Sequence changes at the interface between an antibody Fv and YceD

The surface covered by this antibody consisted mainly of strands and adjoining loops of the large ribosomal RNA subunit accumulation protein YceD, from Pseudomonadota. All structures were computed, and each mutation's effect was inferred from those predictions rather than measured.

Target sequence: MKHEFVARHLPIAAFASAEADLVGDERLARFERLLEETHGLGAETLVSYAAQGAMQTDAAGVDEPWMHLKAEAVLPLTCQRCLGPVDVPVSFERDFRFVATEALAEVEDEESEEDVLVLSKSFNLLELIEDELLMTLPAAPKHDTCPQAVKLQVADPGFEDAPEEKPNPFAVLEQLKKAPK

Starting Fv: VH: QVQLQESGPGLVKPSETLSLTCTVSGGFMFGFYWSWIRQPPGKGLEWIGYINYKGNSNYNPSLKSRVTISVDTAKNQFSLNLNSVTAADTAVYYCARNKIVRLKGGGKTLMIDVWGQGTPVTVSS VL: DIVMTQSPLSLPVTPGEPASMSCRSSQSLQNSDGINLLDWYLQKPGQSPQLLIYLASLRYSGVSDRFSGSGSGTNFTLKISRVEAEDVGVYYCMQSLNGIFTFGPGTKVDIK

The two are predicted to dock like this:
């Protein structure tokens, strides 16, 4: 039978046994935590992803599901210099191995170059993609050359006596507060 | 239902380079190692080398100075170049897939679980 | 370099009867955990090789339970409990210690 795999409910063992692929696009709006990082911009922007399954084995002959996963997007983040939107390309390509229990995953992850996850009959691939893309975000996004002159629209006029051009720490803090935890 | 198919010239002149390509269908290069193995007429099997999808390779020490294996994941192919061939390099050449067998402590070994049909290569003037 | 030997090089067999062949290595094939890095392959006439046994004793998927592997260190045995006509071919052992593969010379099994 031909399997049709769904990213939100991926049966990992079946996916790996079939040596299948899953290629898709998903709107940024679907990725709530990523959308917080863009302050709601780019909701219709596509996150493209591709997954490939493989089945390996251990020394006892027990099957071990593996997945190769890559994803990419161009995210409208906030330029730290001018505070306007800047398109930042983000991507990752990683290998994952799936094991039966959390205890095994913790031990074997320390021993492995690949990431070790707990096997699931209904794995949320989109959630993993979001996790991995969040880890790729630059700490301080900036334009190479800002499209407008840098505006020092200081909300606090008392700061006019700070003559050197420095990043405004309060503007950065306000943007972080919009992505609350 | 992974299948492997060797392709390349069946006749190569002495001192030239033998070049073969293996095309993988029904599966992907990810997760596996990919070997070349040869068998001279009426003789046993000799492993030449392997490569994984990331380009990590290892070679038979007796051939290492003359052999290069490469991988092209976009084309789902891997290739063999064997330089400076002689009549002793006349053989059937197999490409093959190696499945990972994971050992304790992050170690691994490989077993050869899928073989191509083999392609005969003759080295002759 | 690890030298692999097999005996006998030629093994005439009778259908329905057991058969046994051996493989030896010049040094131990055990890794640090005591796992034997020794596999067995069968090449039937006119065909590519196929995997039978890995890690000395584990039967590959789809291989008949008539095949069994045993042994440790430097000495290994492949047994066929009841030989069938389709078992004809050359049986190779292969070591994989340290990421280097070395095949034995093969045992040719023929119906007598």
């Amino acid at each position: 039978m031909k399997h049709e795999f769904v990213a939100r409910h991926l049966p990992i063992a079946a996916f790996a046994s079939a040596e299948a692929d899953l290629v898709g696009d998903e709107r940024l709006a679907r990725f709530e935590r990523l959308l917080e990082e863009t302050h709601g911009l780019g909701a219709e922007t596509l996150v493209s992803y591709a997954a490939q399954g493989a089945m390996q084995t251990d020394a006892a002959g027990v099957d071990e599901p593996w997945m190769h996963l890559k994803a990419e997007a161009v995210l409208p983040l906030t330029c730290q210099r001018c505070l306007g939107p800047v398109d930042v390309p983000v991507s990752f390509e990683r290998d994952f191995r799936f094991v039966a229990t959390e205890a095994l995953a913790e031990v074997e992850d320390e021993e492995s170059e690949e990431d070790v996850l707990v096997l699931s009959k209904s794995f949320n691939l989109l959630e993993l993609i979001e996790d991995e893309l969040l880890m790729t975000l630059p700490a301080a996004p900036k334009h190479d050359t800002c499209p407008q002159a840098v505006k020092l629209q200081v909300a606090d006029p008392g700061f006019e006596d700070a003559p050197e051009e420095k990043p405004n720490p309060f503007a950065v803090l306000e943007q972080l507060k919009k992505a609350p935890k | 239902q992974v299948q492997l198919q060797e392709s390349g010239p069946g006749l190569v002149k002495p001192s030239e380079t033998l070049s073969l390509t293996c095309t993988v269908s029904g599966g992907f290069m990810f997760g596996f190692y990919w070997s070349w193995i040869r068998q001279p007429p009426g003789k046993g099997l000799e492993w030449i080398g392997y490569i994984n999808y990331k380009g990590n390779s290892n070679y038979n020490p007796s051939l290492k100075s003359r052999v290069t294996i490469s991988v092209d994941t976009a084309k789902n192919q891997f290739s063999l170049n064997l330089n400076s061939v002689t009549a002793a390099d006349t053989a059937v050449y197999y490409c093959a897939r190696n499945k990972i067998v994971r050992l304790k402590g992050g170690g691994k070994t490989l077993m050869i679980d899928v073989w191509g049909q083999g392609t005969p290569v003759t080295v002759s003037s | 370099d690890i030298v692999m030997t097999q005996s006998p090089l030629s093994l005439p067999v009778t259908p329905g009867e057991p058969a046994s062949m051996s493989c030896r290595s010049s040094q131990s094939l055990q890794n640090s955990d005591g796992i034997n890095l020794l596999d067995w392959y069968l090449q039937k006439p006119g065909q590519s090789p196929q995997l039978l046994i890995y890690l000395a004793s584990l039967r590959y998927s789809g291989v008949s339970d008539r095949f069994s592997g045993s042994g440790s260190g430097t000495n290994f045995t492949l047994k066929i409990s009841r030989v069938e006509a389709e078992d004809v071919g050359v049986y190779y052992c292969m070591q994989s210690l340290n990421g280097i593969f070395t095949f034995g010379p093969g045992t040719k099994v023929d119906i007598k």

Numbering ran sequentially along each chain, not by an antibody scheme. Binder residues are marked HC (heavy chain) or LC (light chain), and unmarked residues belong to the target. Each step was compared with the parent, the best design up to that point.

The first step was HC F30Y, in CDR-H1, where the phenylalanine had packed against Gln52, Ala54, Trp66, Met67, His68 and Asp95. The mutation improved predicted binding and was carried forward. HC Tyr30 rested on just Gln52, Trp66 and His68, HC Tyr53 gained a hydrogen bond to His68, and HC Arg102 lost a salt bridge to Glu108. A ring with a polar tip may have suited this partly polar patch.

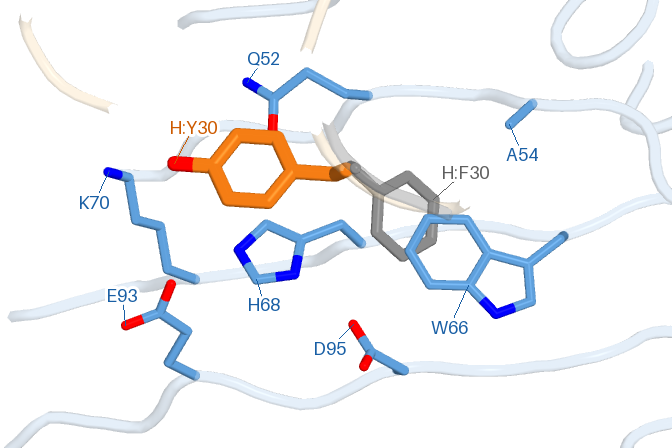
HC F30Y near Gln52, Trp66 and His68, with the old side chain gray, the new one orange and target residues blue. Here and below, any dashes link polar atoms that lie close in one sampled model; the discussion ignores those that don't recur across predictions.

HC V101I lengthened a CDR-H3 side chain that had packed against Thr57. With it introduced, predicted affinity held about steady, and the parent was retained. The isoleucine also reached Asp58, but hydrogen bonds from HC Gly31 to Gln56 and HC Tyr53 to His68 disappeared, perhaps offsetting the extra packing.

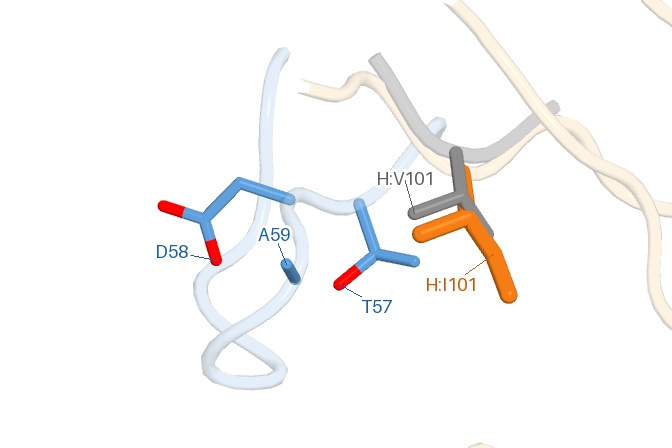
HC V101I beside Thr57, Asp58 and Ala59.

LC L58Q replaced a CDR-L2 leucine that had lain against Ala60. Modelled binding suffered, so the leucine stayed. Glutamine only grazed Ala59 and Ala60, and its polar amide was probably a poorer partner for their methyl groups.

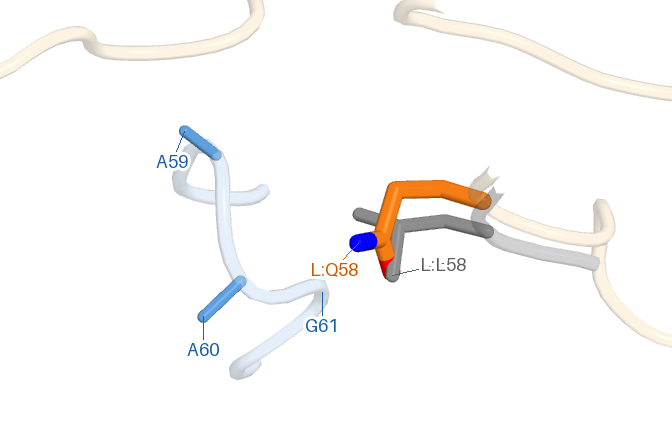
LC L58Q beside Ala59, Ala60 and Gly61.

HC G31D added an acid to CDR-H1, where the glycine backbone had hydrogen-bonded to Gln56. This sequence was predicted to bind more loosely and was dropped. The aspartate kept that bond and packed against Trp66, but sat near Asp95, against which HC Tyr53 no longer packed. Charge repulsion likely outweighed the gains, which included a restored salt bridge from HC Arg102 to Glu108.

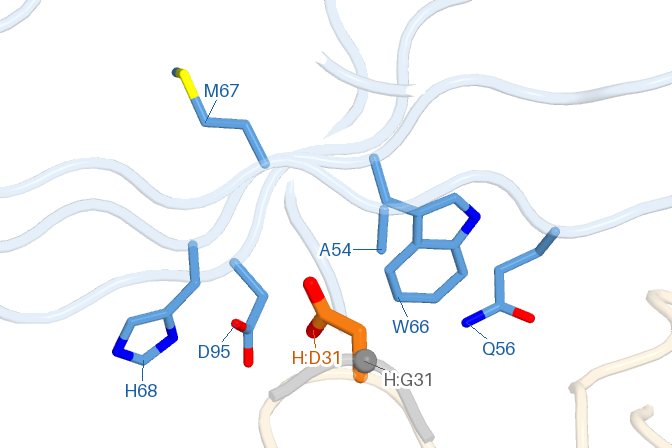
HC G31D near Gln56, Trp66 and Asp95.

HC G105L enlarged a CDR-H3 glycine that had only brushed Glu111. The variant performed worse than the parent in the prediction and was set aside. Leucine made no more contact than glycine, so it may have restricted the loop without burying any useful surface.

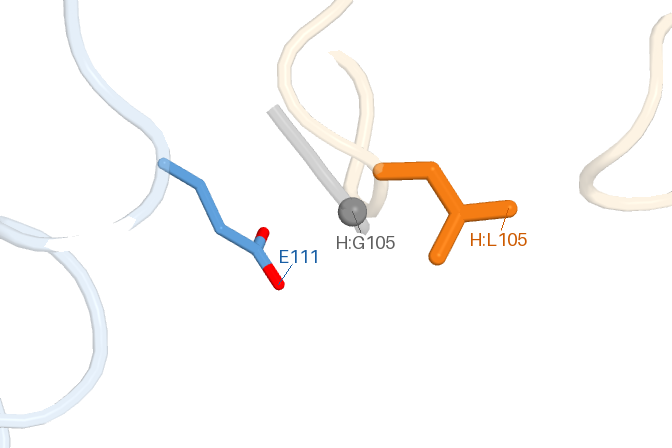
HC G105L near Glu111.

LC I35V shortened a CDR-L1 residue in slight contact with Ala59. It had little effect on predicted binding, and the parent stood. Valine touched Ala59 just as lightly, suggesting that the missing carbon had contributed little.

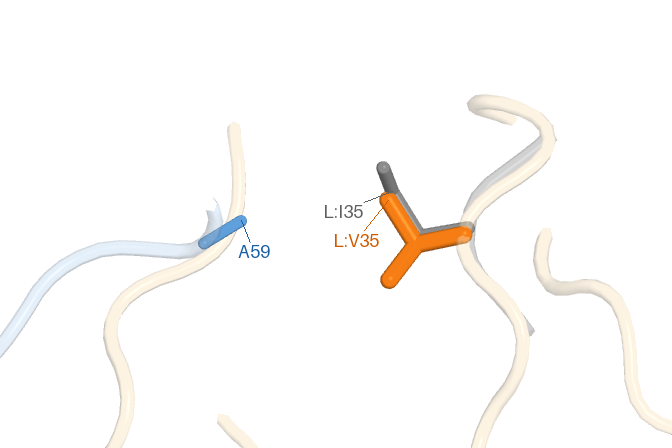
LC I35V near Ala59.

HC V101H put an imidazole in place of the valine that packed against Thr57. Predicted affinity fell sharply, and the mutation was discarded. The variant could not be placed reliably on the target, leaving its contacts unknown. Since isoleucine had been tolerated, the site probably preferred a branched aliphatic group to a polar ring.

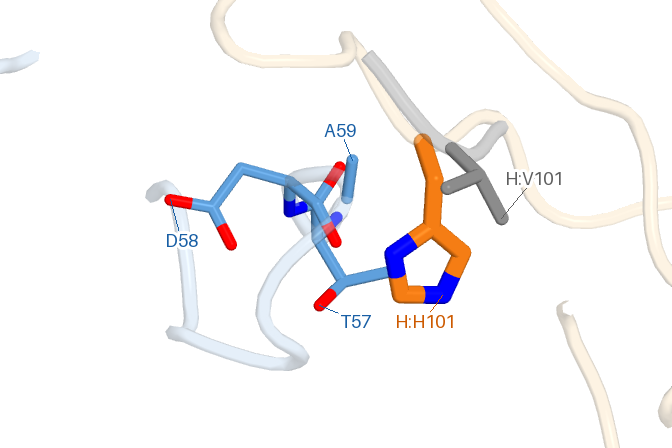
HC V101H laid onto the parent's pose, beside Thr57, Asp58 and Ala59.

HC Y53L replaced a CDR-H2 tyrosine that had both packed against and hydrogen-bonded to His68 and Asp95. Modelled binding suffered severely, so the tyrosine stayed. No trustworthy complex emerged. Leucine has neither a flat ring nor a hydroxyl, and either loss could have been responsible.

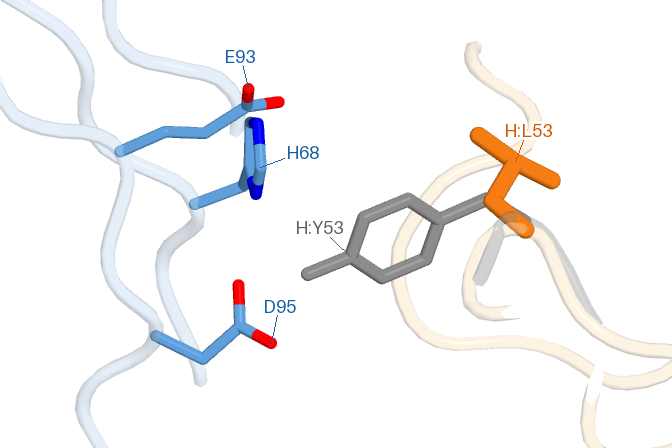
HC Y53L laid onto the parent's pose, near His68, Glu93 and Asp95.

HC G105Y placed an aromatic ring at the glycine bordering Glu111. This sequence was expected to bind more loosely and was not kept. The tyrosine scarcely met Glu111, and HC Tyr53 lost its hydrogen bond to His68. Taken with the leucine result, this suggested that the loop needed glycine's small size or backbone freedom.

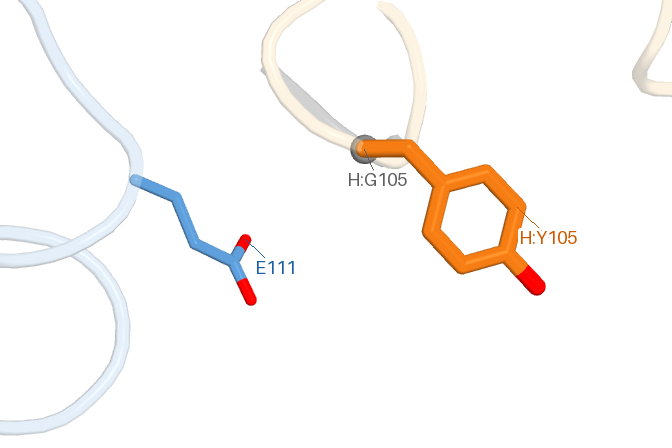
HC G105Y near Glu111.

HC F28V shrank a CDR-H1 residue that had packed against Asp21 and Gln52. The variant was computed to perform worse than the parent and was dropped. Valine touched Glu19 and Gln52 but not Asp21, while HC Tyr53 lost its His68 hydrogen bond and its packing with Asp95. The broad ring had probably helped to seat the heavy chain on the strands.

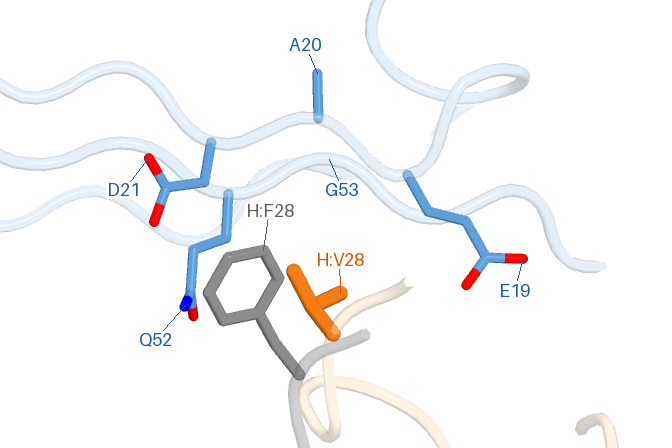
HC F28V near Glu19, Asp21 and Gln52.

HC R97K exchanged one basic residue for another at the base of CDR-H3, where the arginine had formed a salt bridge with Glu19. It greatly impaired predicted binding and was discarded. The model found no dependable arrangement of the complex. Charge alone was apparently insufficient, perhaps because lysine lacks arginine's reach and forked hydrogen-bonding group.

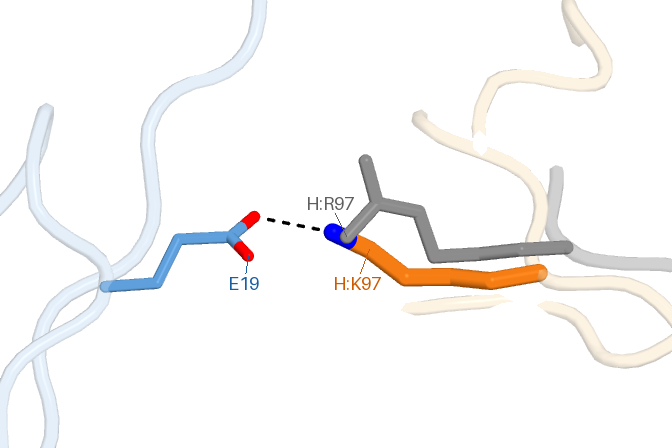
HC R97K near Glu19.

HC M111Q altered a CDR-H3 methionine that had made only glancing contact with Thr57. Predicted affinity dropped steeply, so the methionine stayed. The variant had no reliable binding geometry, which so faint an original contact did not explain. The methionine may have supported the loop's own fold.

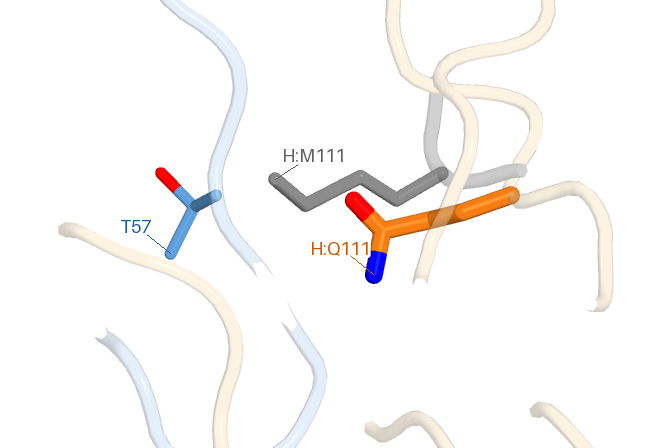
HC M111Q near Thr57.

HC Y30W enlarged the ring that lay on Gln52, Trp66 and His68. Modelled binding was essentially unaffected, and the tyrosine was retained. Tryptophan extended the packing to Gly53, Ala54, Met67 and Asp95 and hydrogen-bonded to His68 and Asp95, while HC Arg102 regained Glu108. However, HC Tyr53 lost its hydrogen bonds to both His68 and Asp95, so the larger ring seemed mostly to take over its neighbour's partners.

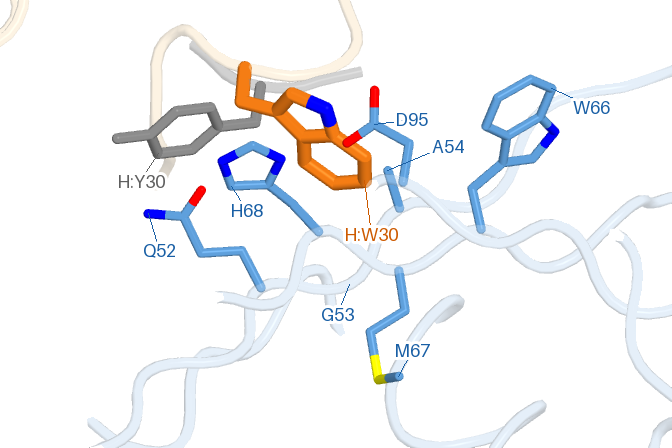
HC Y30W among Gln52, Ala54, Trp66, His68 and Asp95.

HC R102H replaced a CDR-H3 arginine that had hydrogen-bonded to Gln56 and, backbone to backbone, to Thr57 and Ala59. It had also formed salt bridges with Glu64 and Glu114 and packed close to the like-charged Arg97. The new sequence was predicted to bind more tightly and became the parent. Histidine gave up the salt bridges, kept the hydrogen bonds and added one to Arg97. HC Lys99 now packed against Thr57, and the HC Gly105 backbone bonded to Glu111. Turning a repulsion into a hydrogen bond, with a mostly neutral ring, was probably worth more than the lost salt bridges.

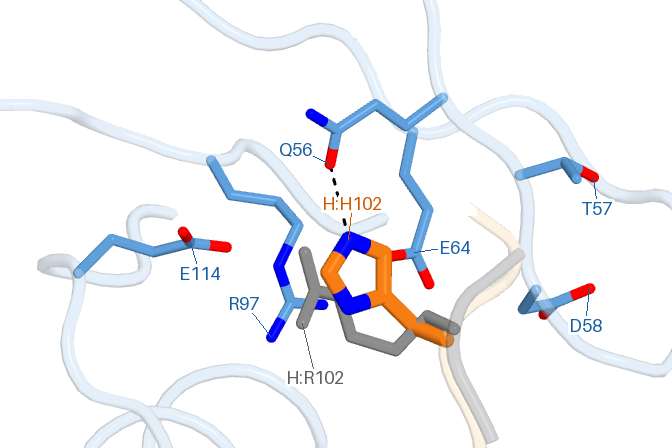
HC R102H near Gln56, Glu64, Arg97 and Glu114.

HC F28Y added a hydroxyl to the ring lying on Asp21 and Gln52. The variant performed on par with the parent in the prediction and was not adopted. Tyrosine kept the packing and hydrogen-bonded to Asp21, a bond that may only have repaid the cost of displacing water.

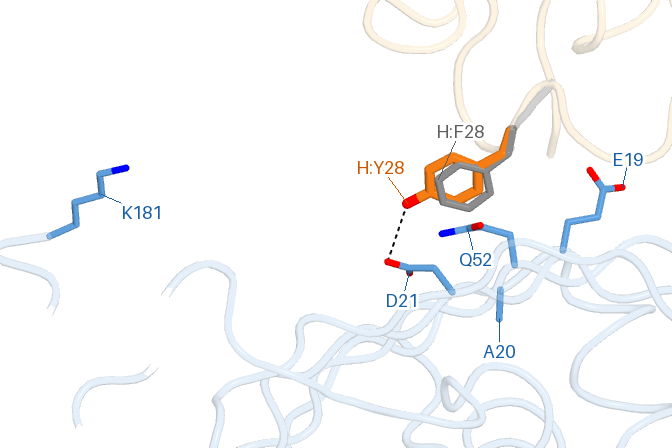
HC F28Y near Asp21 and Gln52.

LC L55H replaced a CDR-L2 leucine that had packed against Ala59. It severely impaired predicted binding, and the leucine stayed. The position of this variant on the target was too uncertain to interpret. A polar ring was plausibly a poor cover for the alanine, especially on a loop also gripped by CDR-H3.

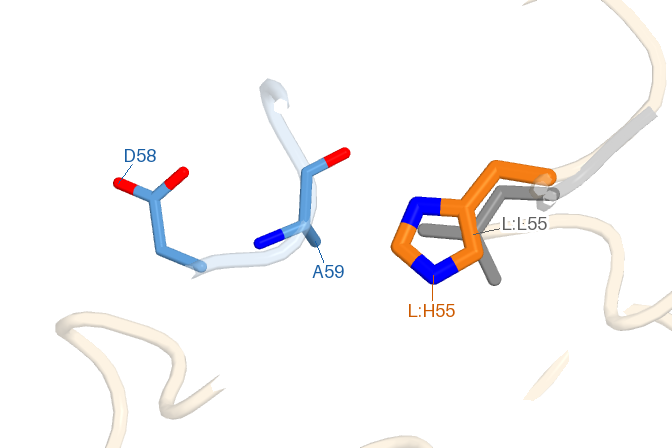
LC L55H laid onto the parent's pose, beside Asp58 and Ala59.

The best design overall was HC F30Y+R102H. It was predicted to bind far better than the starting Fv, with a confidently modelled interface.

Final Fv: VH: QVQLQESGPGLVKPSETLSLTCTVSGGFMYGFYWSWIRQPPGKGLEWIGYINYKGNSNYNPSLKSRVTISVDTAKNQFSLNLNSVTAADTAVYYCARNKIVHLKGGGKTLMIDVWGQGTPVTVSS VL: DIVMTQSPLSLPVTPGEPASMSCRSSQSLQNSDGINLLDWYLQKPGQSPQLLIYLASLRYSGVSDRFSGSGSGTNFTLKISRVEAEDVGVYYCMQSLNGIFTFGPGTKVDIK

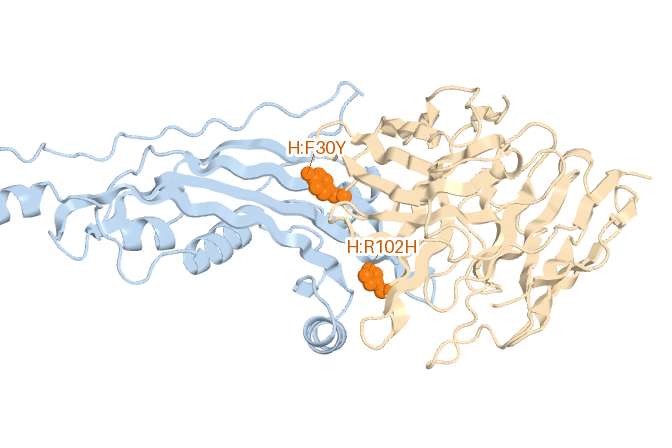
The whole final complex, with the target pale blue, the binder pale orange and the side chains that differ from the start as orange spheres.

On the target's strands, the predictions favored aromatic side chains: phenylalanine or tyrosine at HC 28 over Asp21 and Gln52, tyrosine or tryptophan at HC 30 over Trp66 and His68, and tyrosine at HC 53 against His68 and Asp95. They favored arginine at HC 97 for Glu19, but histidine at HC 102 beside the target's Arg97. Backbone bonds from HC 100 and HC 102 to Thr57 and Ala59, and the salt bridge from HC Lys54 to Asp95, were present in both the starting and final models, though their importance was not tested.

Around the stretch from Thr57 to Ala60, the predictions favored nonpolar residues: valine or isoleucine at HC 101 and LC 35, leucine at LC 55 and LC 58, and methionine at HC 111. They disfavored polar replacements for these wherever tried, an acid at HC 31 near Asp95, bulk in place of HC Gly105, smaller aliphatic residues at HC 28 and HC 53, and lysine at HC 97.